# Substitutions in a nanobody against a GreA/GreB domain protein

The target is a transcription elongation factor GreA/GreB C-terminal domain-containing protein from Sphingomonadales.

Target sequence: MIADAPASLRPAIILADKEADTLLELAIALSDRCPDLCRMLADEVDRAKIVAKSDLPSNVTTIGSIVRFHDEGSGAVRTVEIVYPSQADIALDRVSVMSPIGAGLIGLSEGQSISWPDLQGRYRRLSIQRVTNPSKSDER

Starting nanobody, numbered sequentially: DVQLVESGGGLVQPGGSLRLSCAASESISGIIAIAWYRQGPGEQRELVAVIFRTGKINYADSVKGRFTISRDNAKNMVYLLMSNLRPEDTAVYYCNRVLGTPWGQGTQVTVSS

Backbone model:
Amino acid sequence: MIADAPASLRPAIILADKEADTLLELAIALSDRCPDLCRMLADEVDRAKIVAKSDLPSNVTTIGSIVRFHDEGSGAVRTVEIVYPSQADIALDRVSVMSPIGAGLIGLSEGQSISWPDLQGRYRRLSIQRVTNPSKSDER
Amino acid sequence: DVQLVESGGGLVQPGGSLRLSCAASESISGIIAIAWYRQGPGEQRELVAVIFRTGKINYADSVKGRFTISRDNAKNMVYLLMSNLRPEDTAVYYCNRVLGTPWGQGTQVTVSS
Repeated sequence: MIADAPASLRPAIILADKEADTLLELAIALSDRCPDLCRMLADEVDRAKIVAKSDLPSNVTTIGSIVRFHDEGSGAVRTVEIVYPSQADIALDRVSVMSPIGAGLIGLSEGQSISWPDLQGRYRRLSIQRVTNPSKSDER
Repeated sequence: DVQLVESGGGLVQPGGSLRLSCAASESISGIIAIAWYRQGPGEQRELVAVIFRTGKINYADSVKGRFTISRDNAKNMVYLLMSNLRPEDTAVYYCNRVLGTPWGQGTQVTVSS
């Protein structure tokens, strides 16, 4: 179907410049523990469209975003907050950016999808339904 | 994809110095981080140094104070200046994007008397 273009491709993600640096530092630091995930995230960062933080679109997943998404593997719709690893908390639905879910969603816009592996290396589609971001003026 | 080609390896005595070069096929100004790795005989490849486009630099503890990484965006070059070389620095050295694939052929550094 011609009309499903964003769901059928691995789109370039959009990242703020300092966030891109931070993601690569985390990938280096964690590469011994989760080498495949870190390599894949580094590849996504290398393909990313890098913008100044003030130019980051409001519908793009970034650190601190609250994201509602459909996980084709489980069939579930989930809502999570994307956080740095030290802030992760399953009970509060705070998901590390260095987890399969967090790494798969970072930098994607509302309506985009990505084919991304779970912890067992099995690929499935993650589809973003909604991104809610904190005010950019509070983060300047 | 940008291609990164290593050069400048050779045989050097302990205590000596050597500068490795990493030449890019395209502009490196958009590449967020470029790293030098090395792989000694029978060993796993290890990260040696990373330079970010922002100018931030990280070194492995084993080379800190002896190696200097630098980046020249105008020449599309990344360099690794190795000083006070030791036999344990003997390895094939590779330049790549952070955690990137594929790997180049590398450049052999041999520290021996």

All structures and binding effects described here are computed, and none has been measured.

## 1. Positions 32, 53, 97 and 101

Changing the nanobody's isoleucine 32 to methionine, arginine 53 to lysine, arginine 97 to histidine and threonine 101 to proline gives a large predicted loss. In the starting design, Ile32 (CDR1) rests against target Ala20, Leu24 and Ile50, and Arg53 (CDR2) also meets Ile50. Arg97 (CDR3) forms a salt bridge with target Asp46, which the shorter, mostly neutral histidine probably cannot maintain. The variant has no reliable placement, so the cause is uncertain.

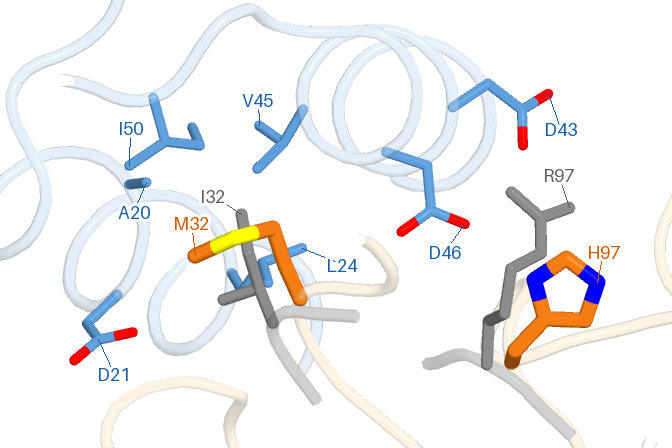
Isoleucine 32 to methionine and arginine 97 to histidine near target Leu24, Asp46 and Ile50, with old side chains gray, new ones orange and target residues blue. In every panel, a dashed line is a polar contact in that particular model; the text counts only contacts that most of the models share.

## 2. Positions 97 and 98

Arginine 97 to lysine with valine 98 to arginine brings a large predicted loss. Lysine keeps the positive charge, but its neighbor becomes charged where Val98 lay against the target's hydrophobic Ile28. That mismatch may explain why no dependable complex emerges.

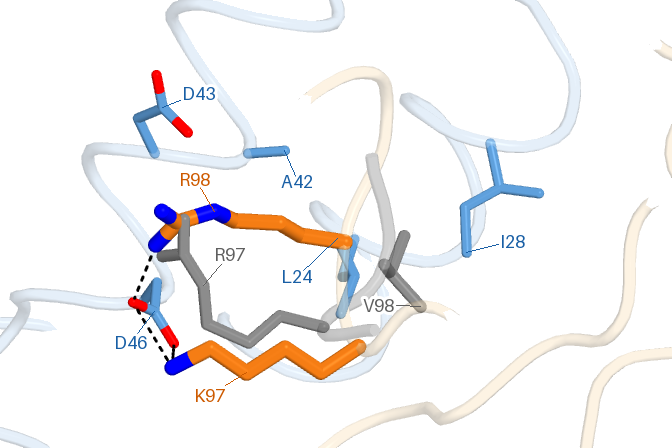
Valine 98 to arginine and arginine 97 to lysine near target Ile28 and Asp46.

## 3. Positions 56, 97 and 99

Lysine 56 to tryptophan, arginine 97 to asparagine and leucine 99 to phenylalanine produce a predicted loss. The salt bridges from Lys56 (CDR2) to target Glu25 and from Arg97 to Asp46 disappear, and the nanobody shifts. Trp56 hydrogen-bonds to target Asp21 and leans on Leu24 and Ile28. Phe99 (CDR3) adds target Ser31 and Arg39 to leucine's partners Ala27, Cys38 and Ala42, but the new contacts apparently do not compensate.

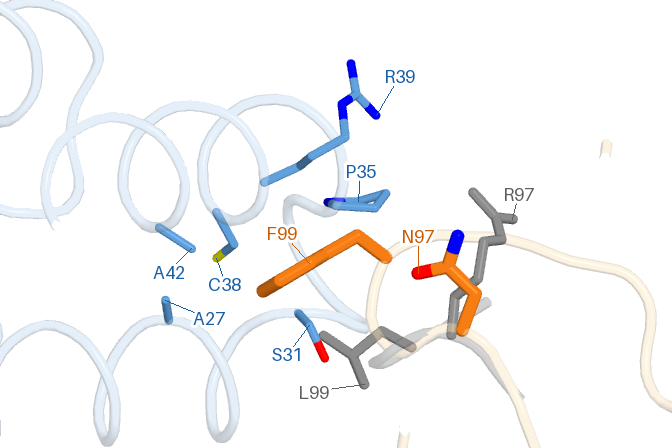
Leucine 99 to phenylalanine and arginine 97 to asparagine near target Ala27, Cys38 and Ala42, with the old binder overlaid on the new pose.

## 4. Positions 56 and 99

With lysine 56 to threonine and leucine 99 to isoleucine, the predicted loss is large. Threonine cannot form a salt bridge with target Glu25, and isoleucine, branching nearer the backbone, may fit leucine's site poorly. The model finds no convincing pose.

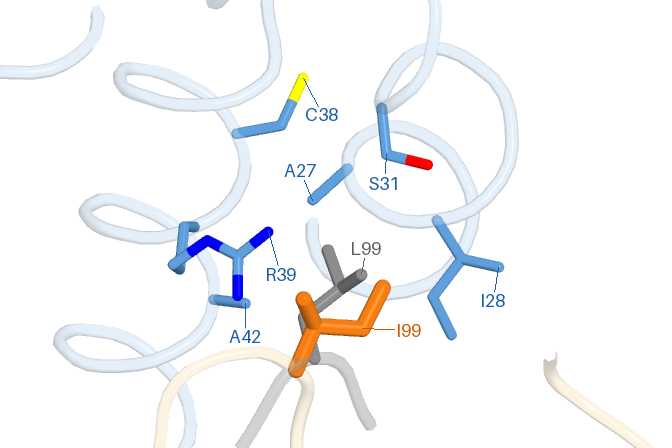
Leucine 99 to isoleucine near target Ala27, Cys38 and Ala42.

## 5. Positions 52, 54, 99 and 101

Phenylalanine 52 to asparagine, threonine 54 to asparagine, leucine 99 to isoleucine and threonine 101 to glutamine cause a large predicted loss. In CDR2, Phe52 covers target Asp21, Leu24 and Glu25, while Thr54 hydrogen-bonds to Asp21. Removing the ring plausibly costs packing, though the variant's placement is too uncertain to tell.

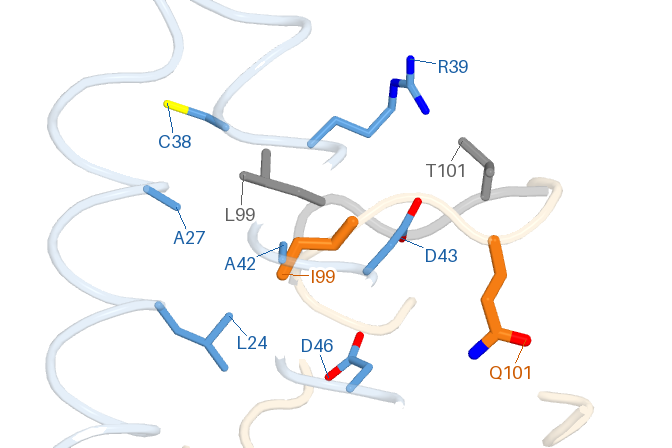
Leucine 99 to isoleucine and threonine 101 to glutamine near target Ala27, Ala42 and Asp46, with the variant overlaid on the earlier pose.

## 6. Positions 32, 56, 98 and 101

Isoleucine 32 to glutamine, lysine 56 to asparagine, valine 98 to proline and threonine 101 to glycine yield a predicted gain. Gln32 trades target Ile50 for Val45 and adds a hydrogen bond to Asp21. Asn56 and the unchanged Asn58 hydrogen-bond to target Glu25. Pro98 keeps the Ile28 contact and may stiffen CDR3, while position 101 still has no lasting partner. No substitution earns sole credit, and all four enter the running best.

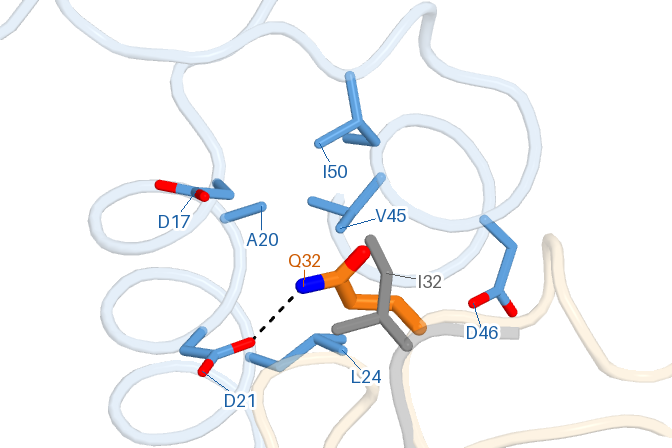
Isoleucine 32 to glutamine near target Ala20, Asp21, Leu24 and Val45.

## 7. Positions 52, 58 and 99

A variant combining phenylalanine 52 to leucine, asparagine 58 to aspartate and leucine 99 to valine shows a large predicted loss. Two packing side chains shrink, and a negative charge replaces a hydrogen-bond partner of target Glu25, probably repelling it. No trustworthy pose is available to separate these effects.

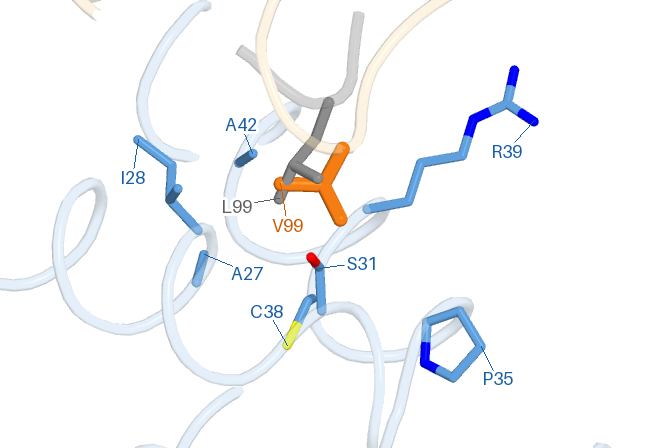
Leucine 99 to valine near target Ala27, Cys38 and Ala42.

## 8. Positions 31 and 56

Isoleucine 31 to histidine with asparagine 56 to arginine delivers a predicted gain. Arg56 restores a salt bridge to target Glu25, the likelier cause, since position 31 (CDR1) has no persistent contact before or after. The backbone at nanobody positions 53 and 54 now hydrogen-bonds to target Asp21, and Pro98 reaches Leu24, although Gln32 releases Asp21, Leu24 and Val45. This becomes the running best.

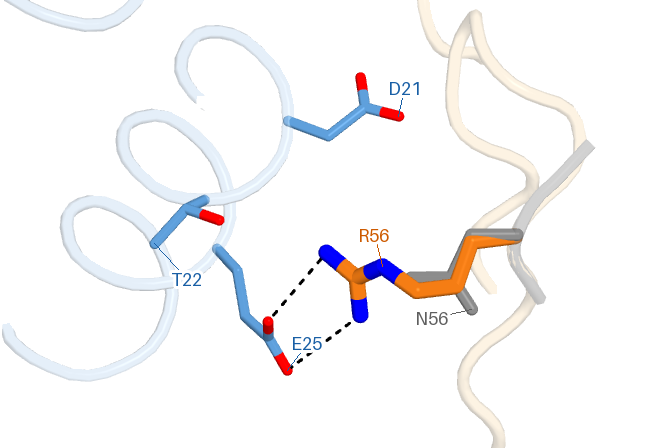
Asparagine 56 to arginine near target Asp21, Thr22 and Glu25.

## 9. Positions 56, 98 and 99

Arginine 56 to asparagine, proline 98 to valine and leucine 99 to phenylalanine lead to a large predicted loss. The salt bridge to target Glu25 becomes a hydrogen bond, Val98 misses Leu24, and Arg97 stops packing against Asp46. Phe99 retains leucine's partners and adds a backbone hydrogen bond to target Arg39, seemingly too little in return.

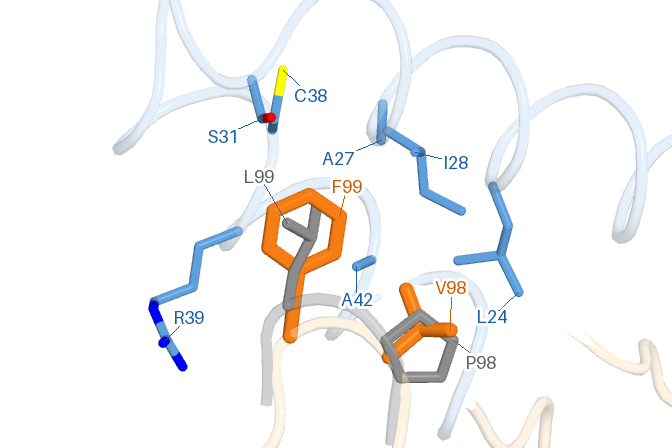
Leucine 99 to phenylalanine and proline 98 to valine near target Leu24, Ile28 and Arg39.

## 10. Positions 33 and 98

For alanine 33 to phenylalanine and proline 98 to asparagine, the result is a large predicted loss. Ala33 (CDR1) only grazes target Leu24. Phe33 covers Leu24 and Ile28, but polar Asn98 leaves both. The backbone bonds from positions 53 and 54 to target Asp21 also vanish, suggesting that the patch is covered at the expense of the neighboring fit.

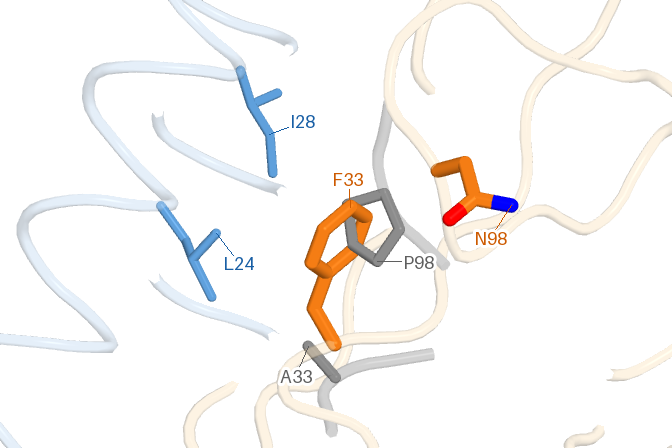
Alanine 33 to phenylalanine and proline 98 to asparagine near target Leu24 and Ile28.

## 11. Positions 52, 58, 98 and 99

Phenylalanine 52 to leucine, asparagine 58 to proline, proline 98 to arginine and leucine 99 to alanine incur a large predicted loss. Positions 52, 98 and 99 all touch target Ile28 in the running best, and each becomes smaller or charged. Proline also cannot donate Asn58's hydrogen bond to target Glu25. Any of these could underlie the lack of a credible pose.

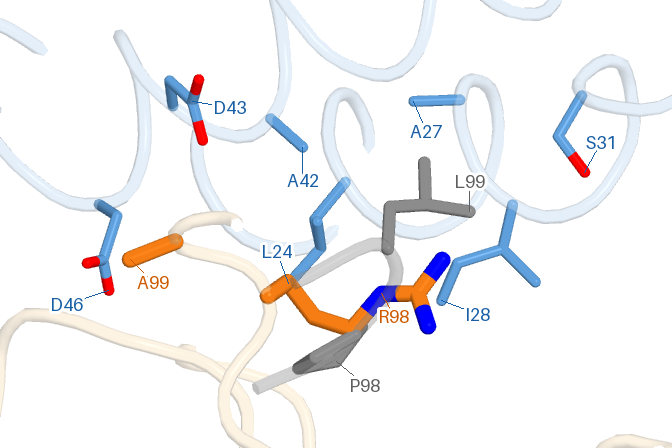
Proline 98 to arginine and leucine 99 to alanine near target Leu24, Ile28 and Ala42, with the variant overlaid on the earlier pose.

## 12. Positions 29, 31, 56 and 98

Serine 29 to aspartate, histidine 31 to isoleucine, arginine 56 to asparagine and proline 98 to valine amount to a predicted loss. Asp29 (CDR1) finds no regular partner, and Ile31 merely brushes target Asp46. The Arg56 salt bridge, the contact from position 98 to target Leu24 and both backbone bonds to Asp21 are gone. Gln32 regains target Asp21 and Leu24, apparently without making up the difference.

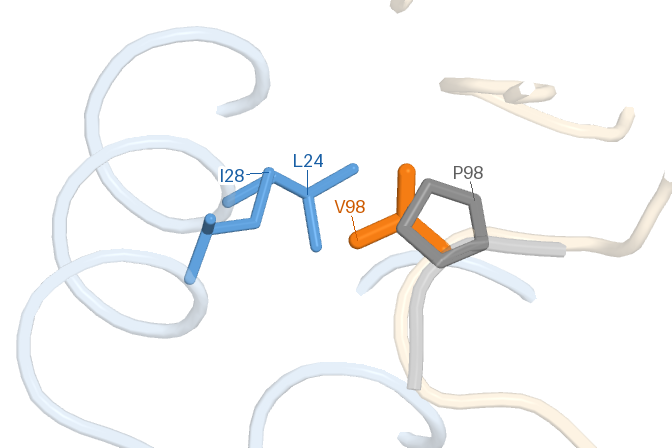
Proline 98 to valine near target Leu24 and Ile28.

## 13. Positions 32, 52, 53 and 54

Glutamine 32 to lysine, phenylalanine 52 to valine, arginine 53 to tyrosine and threonine 54 to tyrosine give a large predicted loss. Lys32 gains a salt bridge with target Asp46, but CDR2 gives up much of its hold. Val52 touches only target Asp21, Tyr53 has no stable contact, and Tyr54 keeps only Asp17. The lost packing and hydrogen bonds to Asp21 probably dominate.

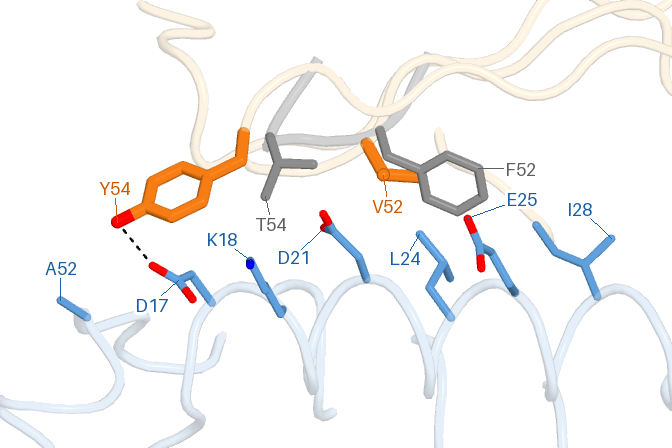
Threonine 54 to tyrosine and phenylalanine 52 to valine near target Asp17, Asp21 and Leu24.

## 14. Positions 52 and 54

Pairing phenylalanine 52 to leucine with threonine 54 to asparagine results in a large predicted loss. Leu52 no longer reaches target Asp21 or Ile28. Asn54 still hydrogen-bonds to Asp21 but lacks threonine's backbone bond and its contacts with target Asp17 and Lys18. Asn58 also releases target Glu25. Similar chemistry seems insufficient here without the matching shape.

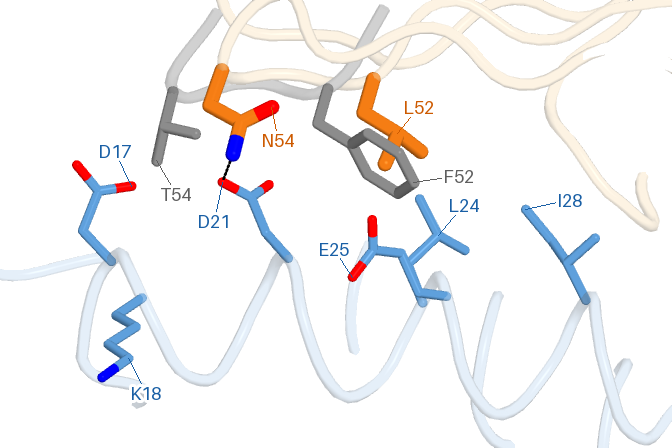
Phenylalanine 52 to leucine and threonine 54 to asparagine near target Lys18, Asp21 and Ile28.

## 15. Positions 31, 52, 54 and 97

Histidine 31 to tyrosine, phenylalanine 52 to histidine, threonine 54 to lysine and arginine 97 to tyrosine add up to a large predicted loss. His52 offers a smaller, more polar ring, Lys54 lacks threonine's compact hydroxyl, and Tyr97 has no charge for target Asp46. With the binding geometry unresolved, these remain possible explanations only.

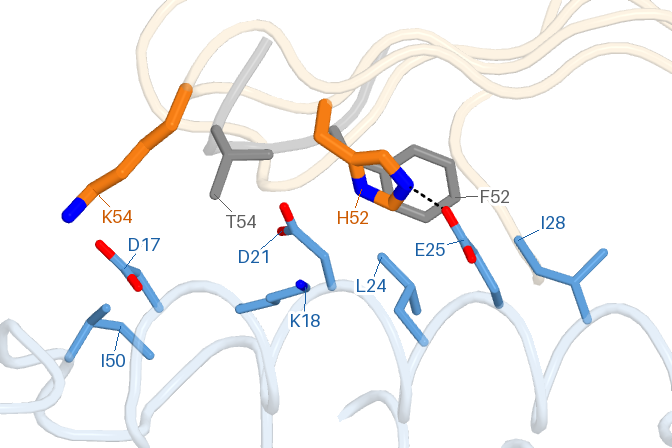
Phenylalanine 52 to histidine and threonine 54 to lysine near target Asp21, Leu24 and Glu25.

## 16. Positions 32, 52 and 53

Glutamine 32 to lysine, phenylalanine 52 to tyrosine and arginine 53 to glycine bring a predicted gain. Where Gln32 scarcely reached target Asp46, Lys32 forms a salt bridge and a hydrogen bond to its backbone. Tyr52 preserves all of phenylalanine's packing. Gly53 gives up target Ile50 but keeps the backbone bond to Asp21, and Arg97 gains a salt bridge to Asp43. Lys32 also appears in variant 13, so its pairing seems useful only while CDR2 stays seated. All three substitutions are kept.

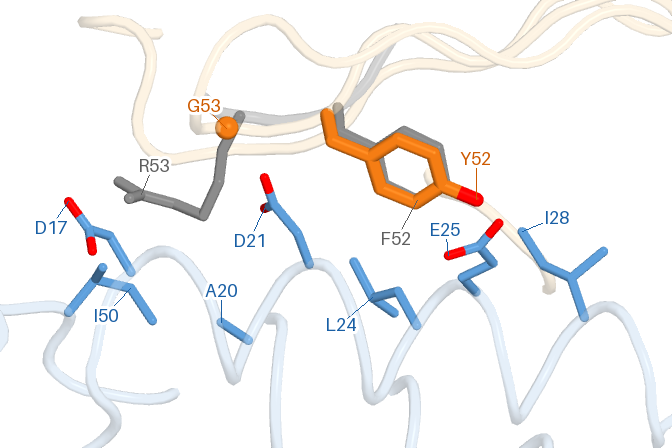
Phenylalanine 52 to tyrosine and arginine 53 to glycine near target Asp21, Leu24, Ile28 and Ile50.

## What the target wants from a binder

Variant 16 is the best design overall, with a large predicted gain over the start and a confidently modelled interface. Its His31 now rests against the target's strand residue Ile50.

Final nanobody: DVQLVESGGGLVQPGGSLRLSCAASESISGHKAIAWYRQGPGEQRELVAVIYGTGRINYADSVKGRFTISRDNAKNMVYLLMSNLRPEDTAVYYCNRPLGGPWGQGTQVTVSS

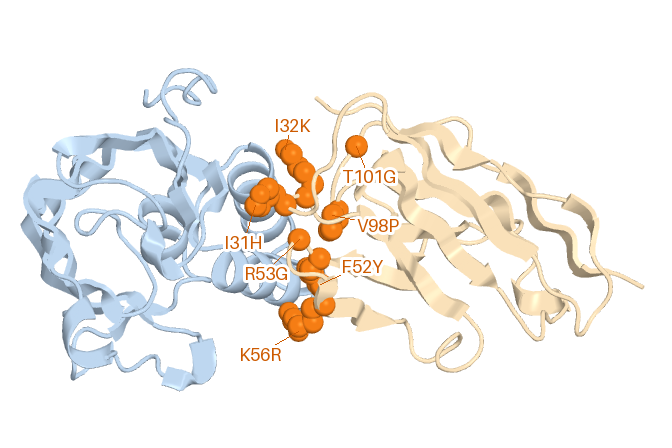
The final complex, with the target pale blue, the nanobody pale orange and side chains that differ from the start as orange spheres.

The predictions favor a binder that covers the hydrophobic part of the target's helices and pairs with the surrounding acids. For packing, they favor phenylalanine or tyrosine at nanobody position 52 over target Leu24 and Ile28, proline at 98 against Ile28, and leucine at 99 among Ala27, Ile28, Cys38 and Ala42.

For the acids, they favor Arg56 and Asn58 at target Glu25, Lys32 at Asp46, and Arg97 at Asp43 and Asp46. Target Asp21 is best served by Thr54 and the backbone of positions 53 and 54, with no side chain required at 53.

The predictions disfavor smaller residues at 52, polar or charged residues at 98, negative charge facing target Glu25, and replacement of Thr54, Arg97 or Leu99. Since every variant combines substitutions, these preferences are inferred from patterns and not from isolated effects.